# Supplementary Note: Substitutions in a Nanobody Directed at Acylphosphatase

Target, acylphosphatase (possibly one domain of it): MRHFDIQVYGRVQGVGFRFAARKEARKLGLRGWVSNEMDGSVRAAVEGPEDRCYAFIRWCRQGPGYSWVERIEIGEASCRGLGVFSIR

Starting nanobody, numbered sequentially along the chain: QVQLQESGGGLVQAGGSLTLSCAVSGLNSKPLNLGWFRQAPGKEREFVAAISTLLGETYYTDSVKGRFTISRDNAKNTVFLQMNSLKPEDTAVYYCAASKYYGGGGRLREEKVNYWGQGTQVTVSS

Structure prediction before any mutation:
Amino acid sequence: MRHFDIQVYGRVQGVGFRFAARKEARKLGLRGWVSNEMDGSVRAAVEGPEDRCYAFIRWCRQGPGYSWVERIEIGEASCRGLGVFSIR
Amino acid sequence: QVQLQESGGGLVQAGGSLTLSCAVSGLNSKPLNLGWFRQAPGKEREFVAAISTLLGETYYTDSVKGRFTISRDNAKNTVFLQMNSLKPEDTAVYYCAASKYYGGGGRLREEKVNYWGQGTQVTVSS
């Protein structure tokens, strides 16, 4: 069980990113959340098996639909016992 | 505990090549970023190259682009630095670095490094 904090920069708000992220995370069986930030970025936290977390991170880097991901920041931290993946 | 063990340093003539390696042991989980820094006598330690363990993205300081290649063994936490066309200005102690942080589009920042190796000397004679 691993925990990653993720921040995604680019054309990522107002393009359905959060809804797509929730769908992808739940498909992968991950717990956590996704949120729009005031600076225009999207933040997420995921908890689950390493390979599933990595798949989600790669998905974020690629970016869904009409999004365009300029860069991604990733940090590992201790698990916090996050709930069912939700939009904040 | 966590150890980064560099090897492959030595003395080489200008224009020559060396391959540095760094074995990472004692980690329960893979670092997100692996890289190399170097410190020449009387200078501050500087970033050389980094590779994302997850995304495979690589970054190089300008002075080594086209001459140095960073790579890793996917089965092990081992990172390599192939150094070609070496110049006397490349003379330094080379340090392996590992981080639990990855920021795409940039170099590995020294303040984000969680683990350092002991360093290996590279000396390039003219």

All structures and binding outcomes described here were computed, not measured.

## 1. L55R + G104R

Outcome of L55R + G104R: predicted to destabilize the complex with the target, by a large margin. In the starting design, L55 in CDR2 packed against target R61, on a helix, while G104 in CDR3 made only a light contact with target R71. With both arginines in place the complex could not be modelled confidently, so no new contacts can be described. Exchanging the nonpolar L55 side chain for a charged one, close to a target arginine, probably contributed, but the trial did not separate the two substitutions. The starting design remained the baseline.

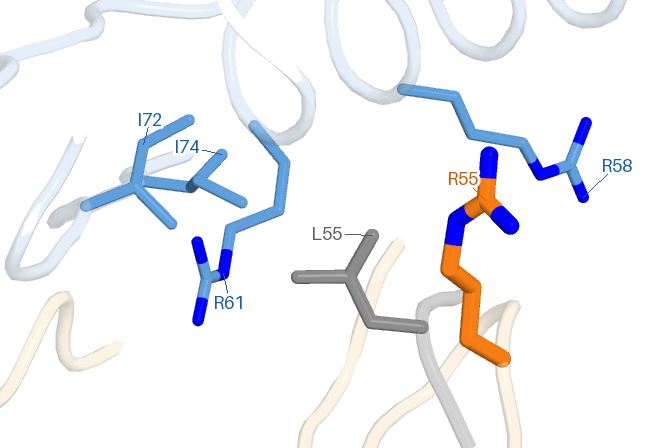
Close-up of L55R laid onto the earlier design's pose, with the old side chain in gray, the new one in orange and target residues R58, R61, I72 and I74 in blue. Only one of the repeated predictions is pictured each time, with dashes for its possible hydrogen bonds; a bond that most other predictions lack is treated as absent in the text.

## 2. Y102K + G104A

The complex formed by the target and the binder bearing Y102K + G104A was predicted to be far looser than with the baseline. In CDR3, Y102 had packed on target I72 and shared a backbone-to-backbone hydrogen bond with target I74, both on a strand. G104 had lightly contacted target R71. The variant gave no reliable placement on the target. Lysine has no aromatic ring to cover I72, which may explain part of the loss; the share due to G104A is unknown. The baseline was unchanged.

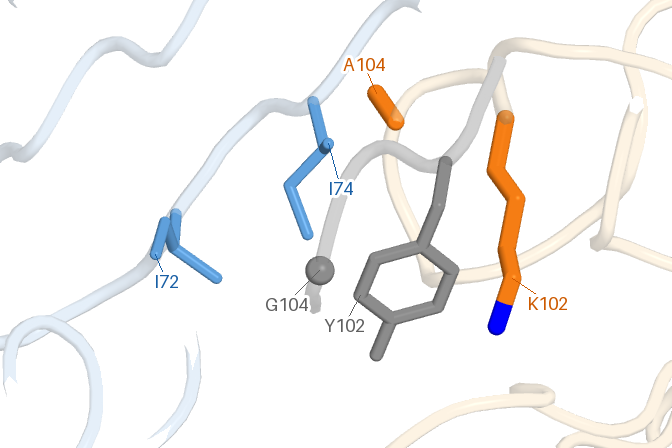
Close-up of Y102K and G104A laid onto the earlier design's pose, with target residues I72 and I74.

## 3. L54V

For binding to the target, L54V was predicted to be beneficial. L54 in CDR2 had packed on target Y54, I57 and R58, which lie along a helix. V54 still packed on target Y54 and I57, and its backbone now formed a hydrogen bond to target R58. Elsewhere, the backbone of binder K30 gained a hydrogen bond to target R2. Valine is nonpolar like leucine but smaller, and may have suited this helical surface better. L54V was carried forward into the baseline.

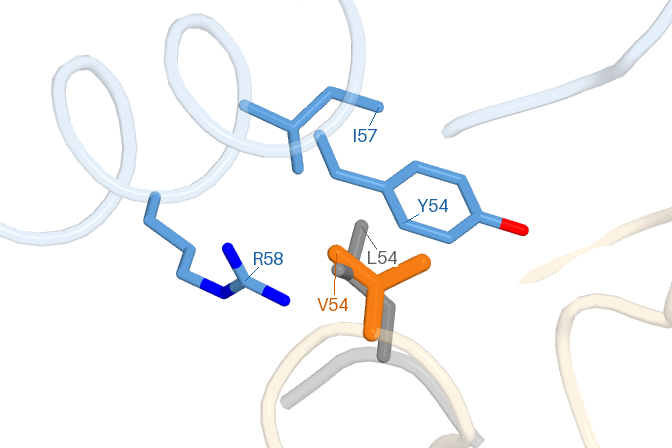
Close-up of L54V with target residues Y54, I57 and R58.

## 4. L32Y + G104S

If L32Y + G104S was introduced into the binder, binding to the target was expected to weaken greatly. L32 in CDR1 had packed on target F4, I74 and G75, a largely nonpolar patch of strand residues. G104 had made a light contact with target E73. Neither new residue could be placed confidently against the target. Tyrosine is larger than leucine and carries a polar hydroxyl, so it may have fitted poorly where L32 had packed, though G104S could equally have been responsible. The baseline kept L32 and G104.

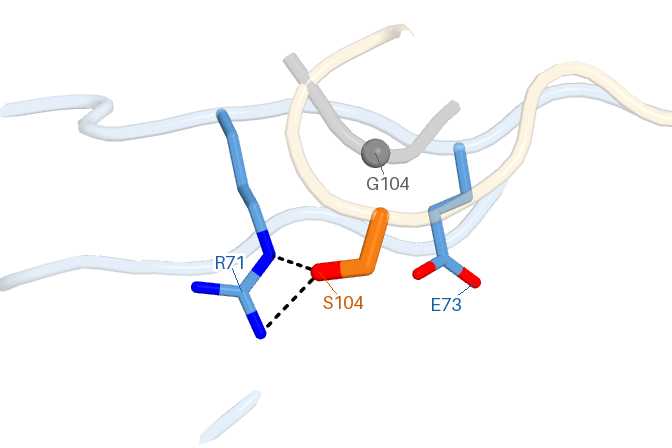
Close-up of G104S with target residues R71 and E73.

## 5. K30R + P31I + G105Y + E110P

For the binder carrying K30R + P31I + G105Y + E110P, the association with the target was predicted to be favored over the baseline. G105 in CDR3 had made no steady contact; Y105 packed on target E70 and R71 and formed a hydrogen bond to E70. In CDR1, K30 had offered a backbone hydrogen bond to target R2, whereas R30 made only light contacts with target R2 and E76. Positions 31 and 110 had no steady contact before or after.

There were losses too: L32 no longer packed on target F4, and K100 gave up its backbone hydrogen bond with target E76. The new contacts of Y105 may have outweighed these, but the four substitutions were not tested apart. All four joined L54V in the baseline.

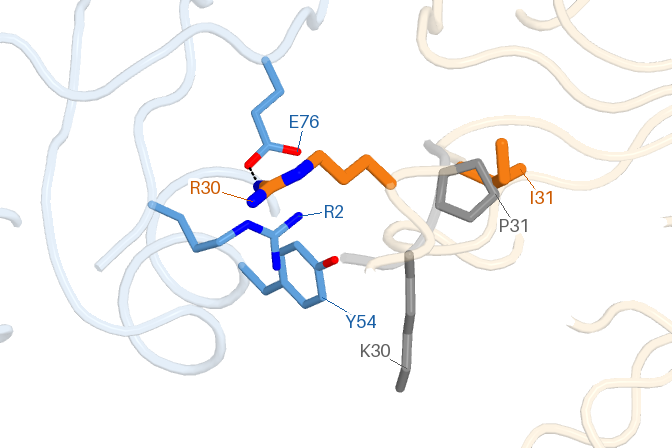
Close-up of K30R and P31I with target residues R2, Y54 and E76.

## 6. Y105K

Outcome of Y105K: predicted to destabilize the complex with the target. Y105 had packed on target E70 and R71 and hydrogen-bonded to E70. K105 kept only a slight contact with E70. Lysine's positive charge might have been expected to suit the acidic E70, yet it apparently did not make up for the lost aromatic packing and hydrogen bond. As the only substitution made, Y105K showed directly that tyrosine was preferred to lysine here, and Y105 stayed in the baseline.

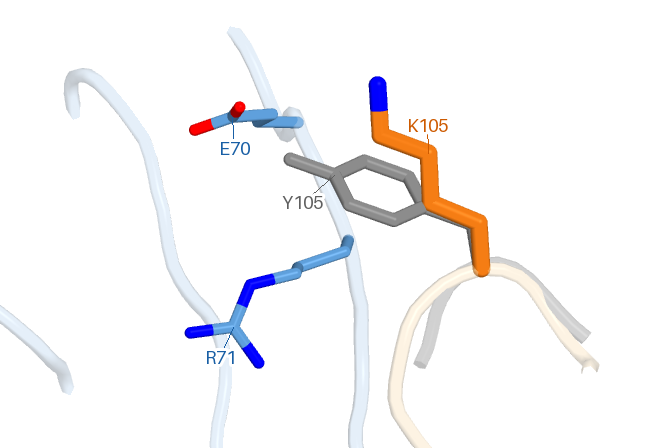
Close-up of Y105K with target residues E70 and R71.

## 7. G103H

The complex formed by the target and the binder bearing G103H was predicted to be far looser than with the baseline. G103 in CDR3 had lightly contacted target I72 and E73, and H103 did the same. The neighboring G104 even gained a backbone-to-backbone hydrogen bond with target I72. The listed contacts therefore do not explain the large loss. One possibility is that the loop tolerated poorly the bulk of a side chain where glycine had none. G103 was retained.

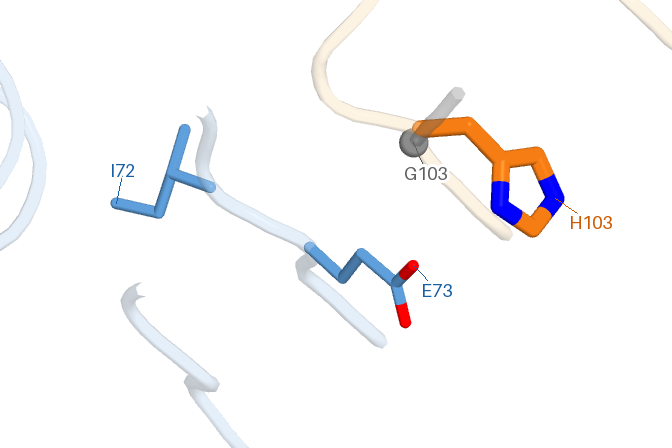
Close-up of G103H with target residues I72 and E73.

## 8. G104L

For binding to the target, G104L was predicted to be strongly detrimental. In the baseline, the backbone of G104 formed a hydrogen bond to target E73. L104 lost that bond and made only light contacts with target R71 and E73. The leucine side chain probably took up room that the loop needed to hold its backbone near E73. Because nothing else was changed, the loss belonged to this position alone. The baseline kept G104.

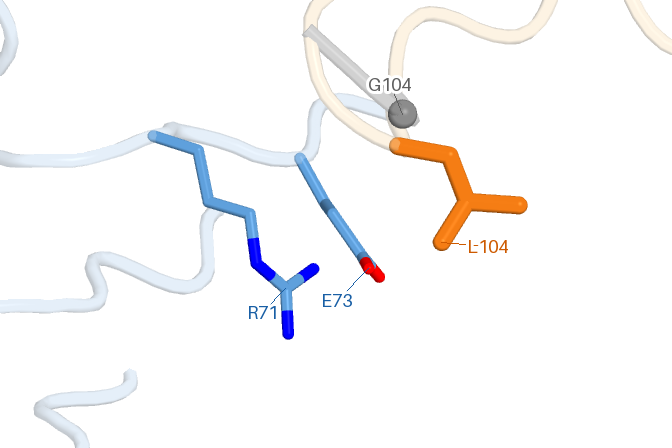
Close-up of G104L with target residues R71 and E73.

## 9. N28T + Y101R

If N28T + Y101R was introduced into the binder, binding to the target was expected to improve. Position 28, in CDR1, had no steady contact with either residue. In CDR3, Y101 had formed a hydrogen bond to target E73, while R101 only lightly touched target I74 and G75. The direct contacts thus became fewer at position 101 and do not explain the gain. Arginine's positive charge may have been favorable near the acidic target residues E73 and E76, although no salt bridge from R101 was seen. Both substitutions entered the baseline, with N28T's own effect unresolved.

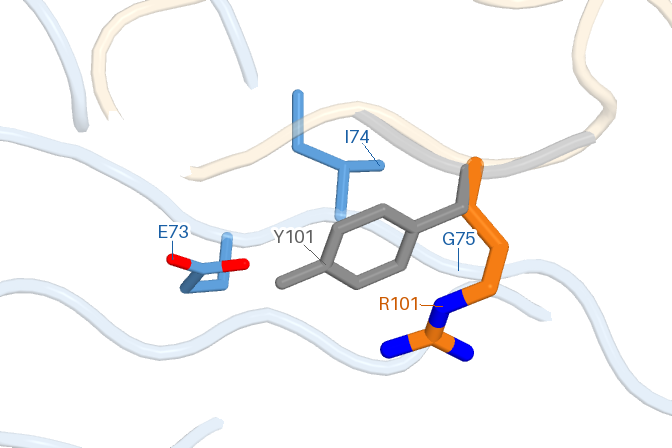
Close-up of Y101R with target residues E73, I74 and G75.

## 10. V54A + E57L

For the binder carrying V54A + E57L, the association with the target was predicted to be strongly disfavored relative to the baseline. V54 had packed on target Y54, I57 and R58, with a backbone hydrogen bond to R58. E57, also in CDR2, had packed on target R61 and formed a salt bridge with it. No dependable pose was obtained for the variant. Leucine cannot form a salt bridge, so the loss of E57's negative charge was a likely contributor, while alanine's smaller side chain may also have mattered. V54 and E57 were kept.

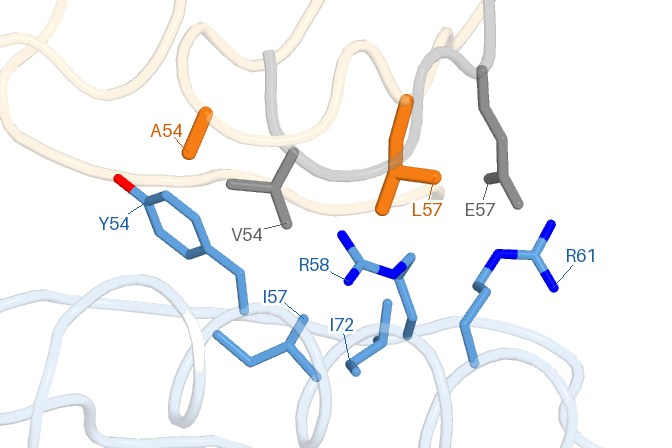
Close-up of V54A and E57L with target residues Y54, I57, R58, R61 and I72.

## 11. L32T + E57D

Outcome of L32T + E57D: predicted to destabilize the complex with the target, by a large margin. L32 had packed on target I74, and E57 had paired with target R61 through packing and a salt bridge. The altered binder could not be positioned with confidence. Aspartate keeps the negative charge of glutamate but is shorter, and threonine is smaller and more polar than leucine; either change could have weakened its contact. The trial did not show which mattered more, and the baseline was unchanged.

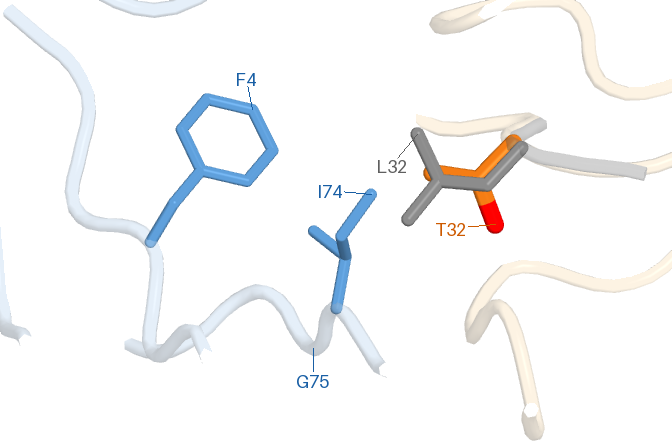
Close-up of L32T with target residues F4, I74 and G75.

## 12. R30L + E57D + G104D + Y105D

The complex formed by the target and the binder bearing R30L + E57D + G104D + Y105D was predicted to be far looser than with the baseline. R30 had packed on target E76 and formed a salt bridge with it, despite lying near the like-charged target R2. E57 had bridged target R61, the backbone of G104 had bonded to target E73, and Y105 had held target E70 and R71. The model left the variant without a trustworthy pose. D105 would have lacked the aromatic ring and brought negative charge near E70, a plausible part of the cost, but four changes at once allowed no firm assignment. None was adopted.

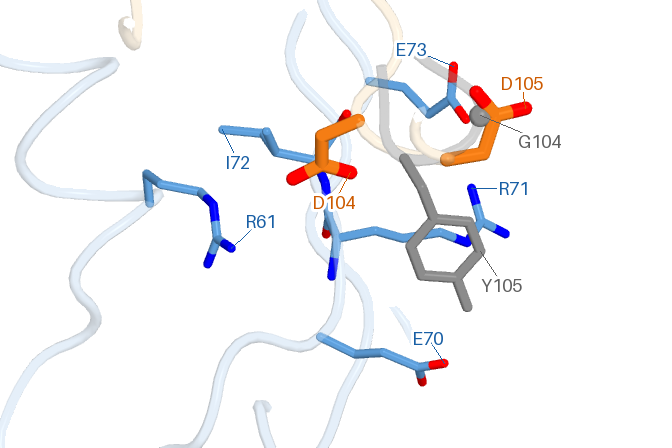
Close-up of G104D and Y105D laid onto the earlier design's pose, with target residues R61, E70, R71, I72 and E73.

## 13. R101I

For binding to the target, R101I was predicted to be strongly detrimental. R101 had only lightly touched target I74 and G75, and I101 touched the same two residues just as lightly. Elsewhere, the backbone hydrogen bond from G104 to target E73 disappeared. Isoleucine has no charge, so the result fits the idea that a positive charge at position 101 helped beside this acidic stretch of the target. That remains an inference, but the loss itself came from this single substitution. R101 stayed in the baseline.

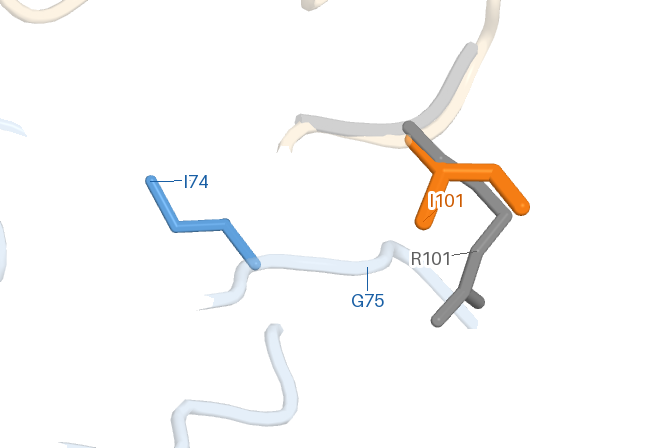
Close-up of R101I with target residues I74 and G75.

## 14. R101T + Y102N + G104Y + Y105I

If R101T + Y102N + G104Y + Y105I was introduced into the binder, binding to the target was expected to weaken greatly. The substitutions covered much of CDR3. Y102 had packed on target I72 and I74 and shared a backbone hydrogen bond with I74; G104 had bonded through its backbone to target E73; Y105 had packed on target E70 and R71 and hydrogen-bonded to E70. R101 had made light contacts only. No binding arrangement was modelled reliably. The loss of aromatic rings at both 102 and 105 probably contributed, though the effects could not be separated. The baseline stood.

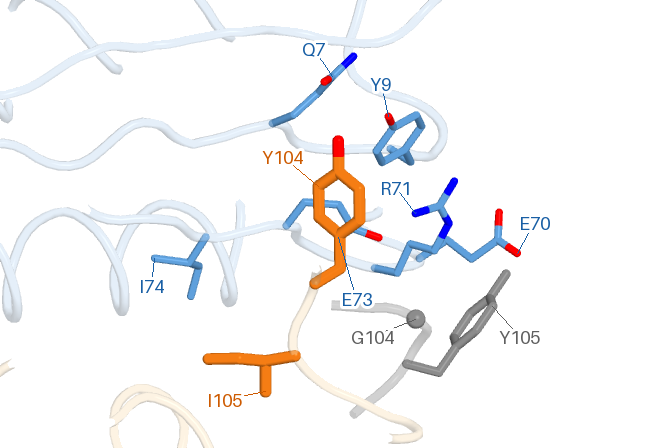
Close-up of G104Y and Y105I laid onto the earlier design's pose, with target residues Q7, Y9, E70, R71, E73 and I74.

## 15. S29I + R30G + L55E + Y105W

For the binder carrying S29I + R30G + L55E + Y105W, the association with the target was predicted to be strongly disfavored relative to the baseline. In CDR1, the backbone of S29 had bonded to target R2, and R30 had formed a salt bridge with target E76. L55 had packed on target R58 and R61, and Y105 on target E70 and R71. Confidence in the variant's placement was lost. Glycine at position 30 could not replace the charge pairing with E76, which may account for some of the damage. The individual effects, including that of tryptophan for tyrosine, stayed unresolved, and the baseline was kept.

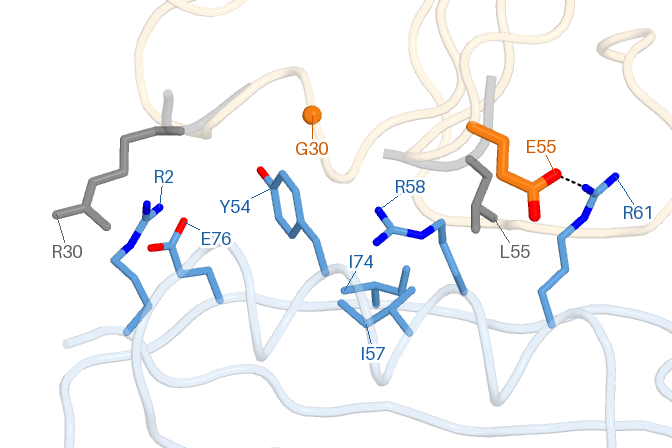
Close-up of L55E and R30G with target residues R2, Y54, I57, R58, R61, I74 and E76.

## 16. S29G + Y102F

Outcome of S29G + Y102F: predicted to destabilize the complex with the target, by a large margin. The contacts hardly showed why. The backbone of G29 kept the hydrogen bond to target R2 that S29 had made, and F102 retained both the packing on target I72 and I74 and the backbone hydrogen bond with I74. Phenylalanine differs from tyrosine only in lacking the hydroxyl, and glycine is more flexible than serine, but neither difference was tied to a lost contact. The cause was left open, and S29 and Y102 remained.

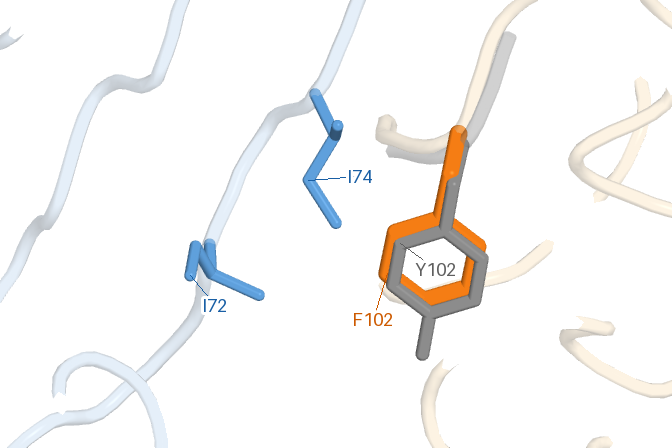
Close-up of Y102F with target residues I72 and I74.

## 17. Y102P

The complex formed by the target and the binder bearing Y102P was predicted to be far looser than with the baseline. Y102 had packed its ring on target I72 and I74 and joined I74 through a backbone-to-backbone hydrogen bond. P102 yielded no confidently modelled interface. Proline has no aromatic ring and restricts the backbone, so it was probably poorly suited to either role. With no other substitution present, the loss could be assigned to position 102. Y102 was kept.

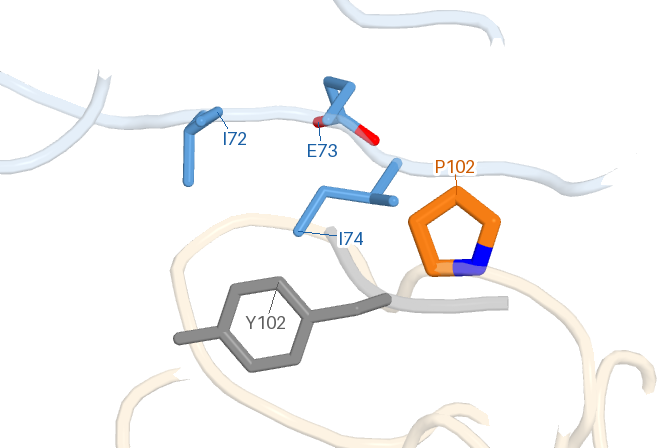
Close-up of Y102P laid onto the earlier design's pose, with target residues I72, E73 and I74.

## Best design

The overall best design was the one reached in trial 9, carrying N28T + K30R + P31I + L54V + Y101R + G105Y + E110P. Its binding was predicted to be far better than that of the starting nanobody.

Best nanobody sequence: QVQLQESGGGLVQAGGSLTLSCAVSGLTSRILNLGWFRQAPGKEREFVAAISTVLGETYYTDSVKGRFTISRDNAKNTVFLQMNSLKPEDTAVYYCAASKRYGGYGRLRPEKVNYWGQGTQVTVSS

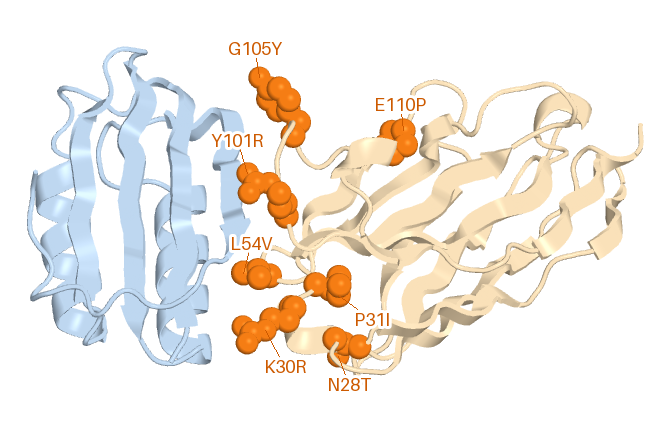
The whole final complex, with the target in pale blue, the binder in pale orange and the side chains that differ from the start as orange spheres.

## What this target wants from a binder

The predictions favored a binder that covered two neighboring surfaces of acylphosphatase: the helix carrying Y54, I57, R58 and R61, and the strand running from E70 to E76.

On the helix, CDR2 supplied the main contacts. Position 54 favored a compact nonpolar side chain, with valine predicted to be better than leucine. Position 55 appeared to want a nonpolar residue, since arginine and glutamate both appeared in failed combinations. Position 57 seemed to need glutamate, whose charge and length matched target R61; leucine and aspartate fared badly, though always in company.

On the strand, CDR3 was the most sensitive region. Position 102 favored tyrosine, and proline alone was strongly disfavored there. Position 105 favored tyrosine over lysine in a direct comparison. Glycine was clearly preferred to histidine at 103 and to leucine at 104, and every other side chain tried at 104 belonged to a losing combination. Position 101 favored arginine over isoleucine, plausibly because of nearby acidic residues.

In CDR1, nonpolar L32 and positively charged R30, the latter paired with target E76, were worth keeping, though neither was tested alone.

The predictions advised against adding bulk at the CDR3 glycines, removing the ring at 102 or 105, or giving up the charge pairs with R61 and E76. They also carried a caution: G103H and S29G + Y102F kept their listed contacts and were still strongly disfavored, so preserved contacts alone did not ensure a good prediction.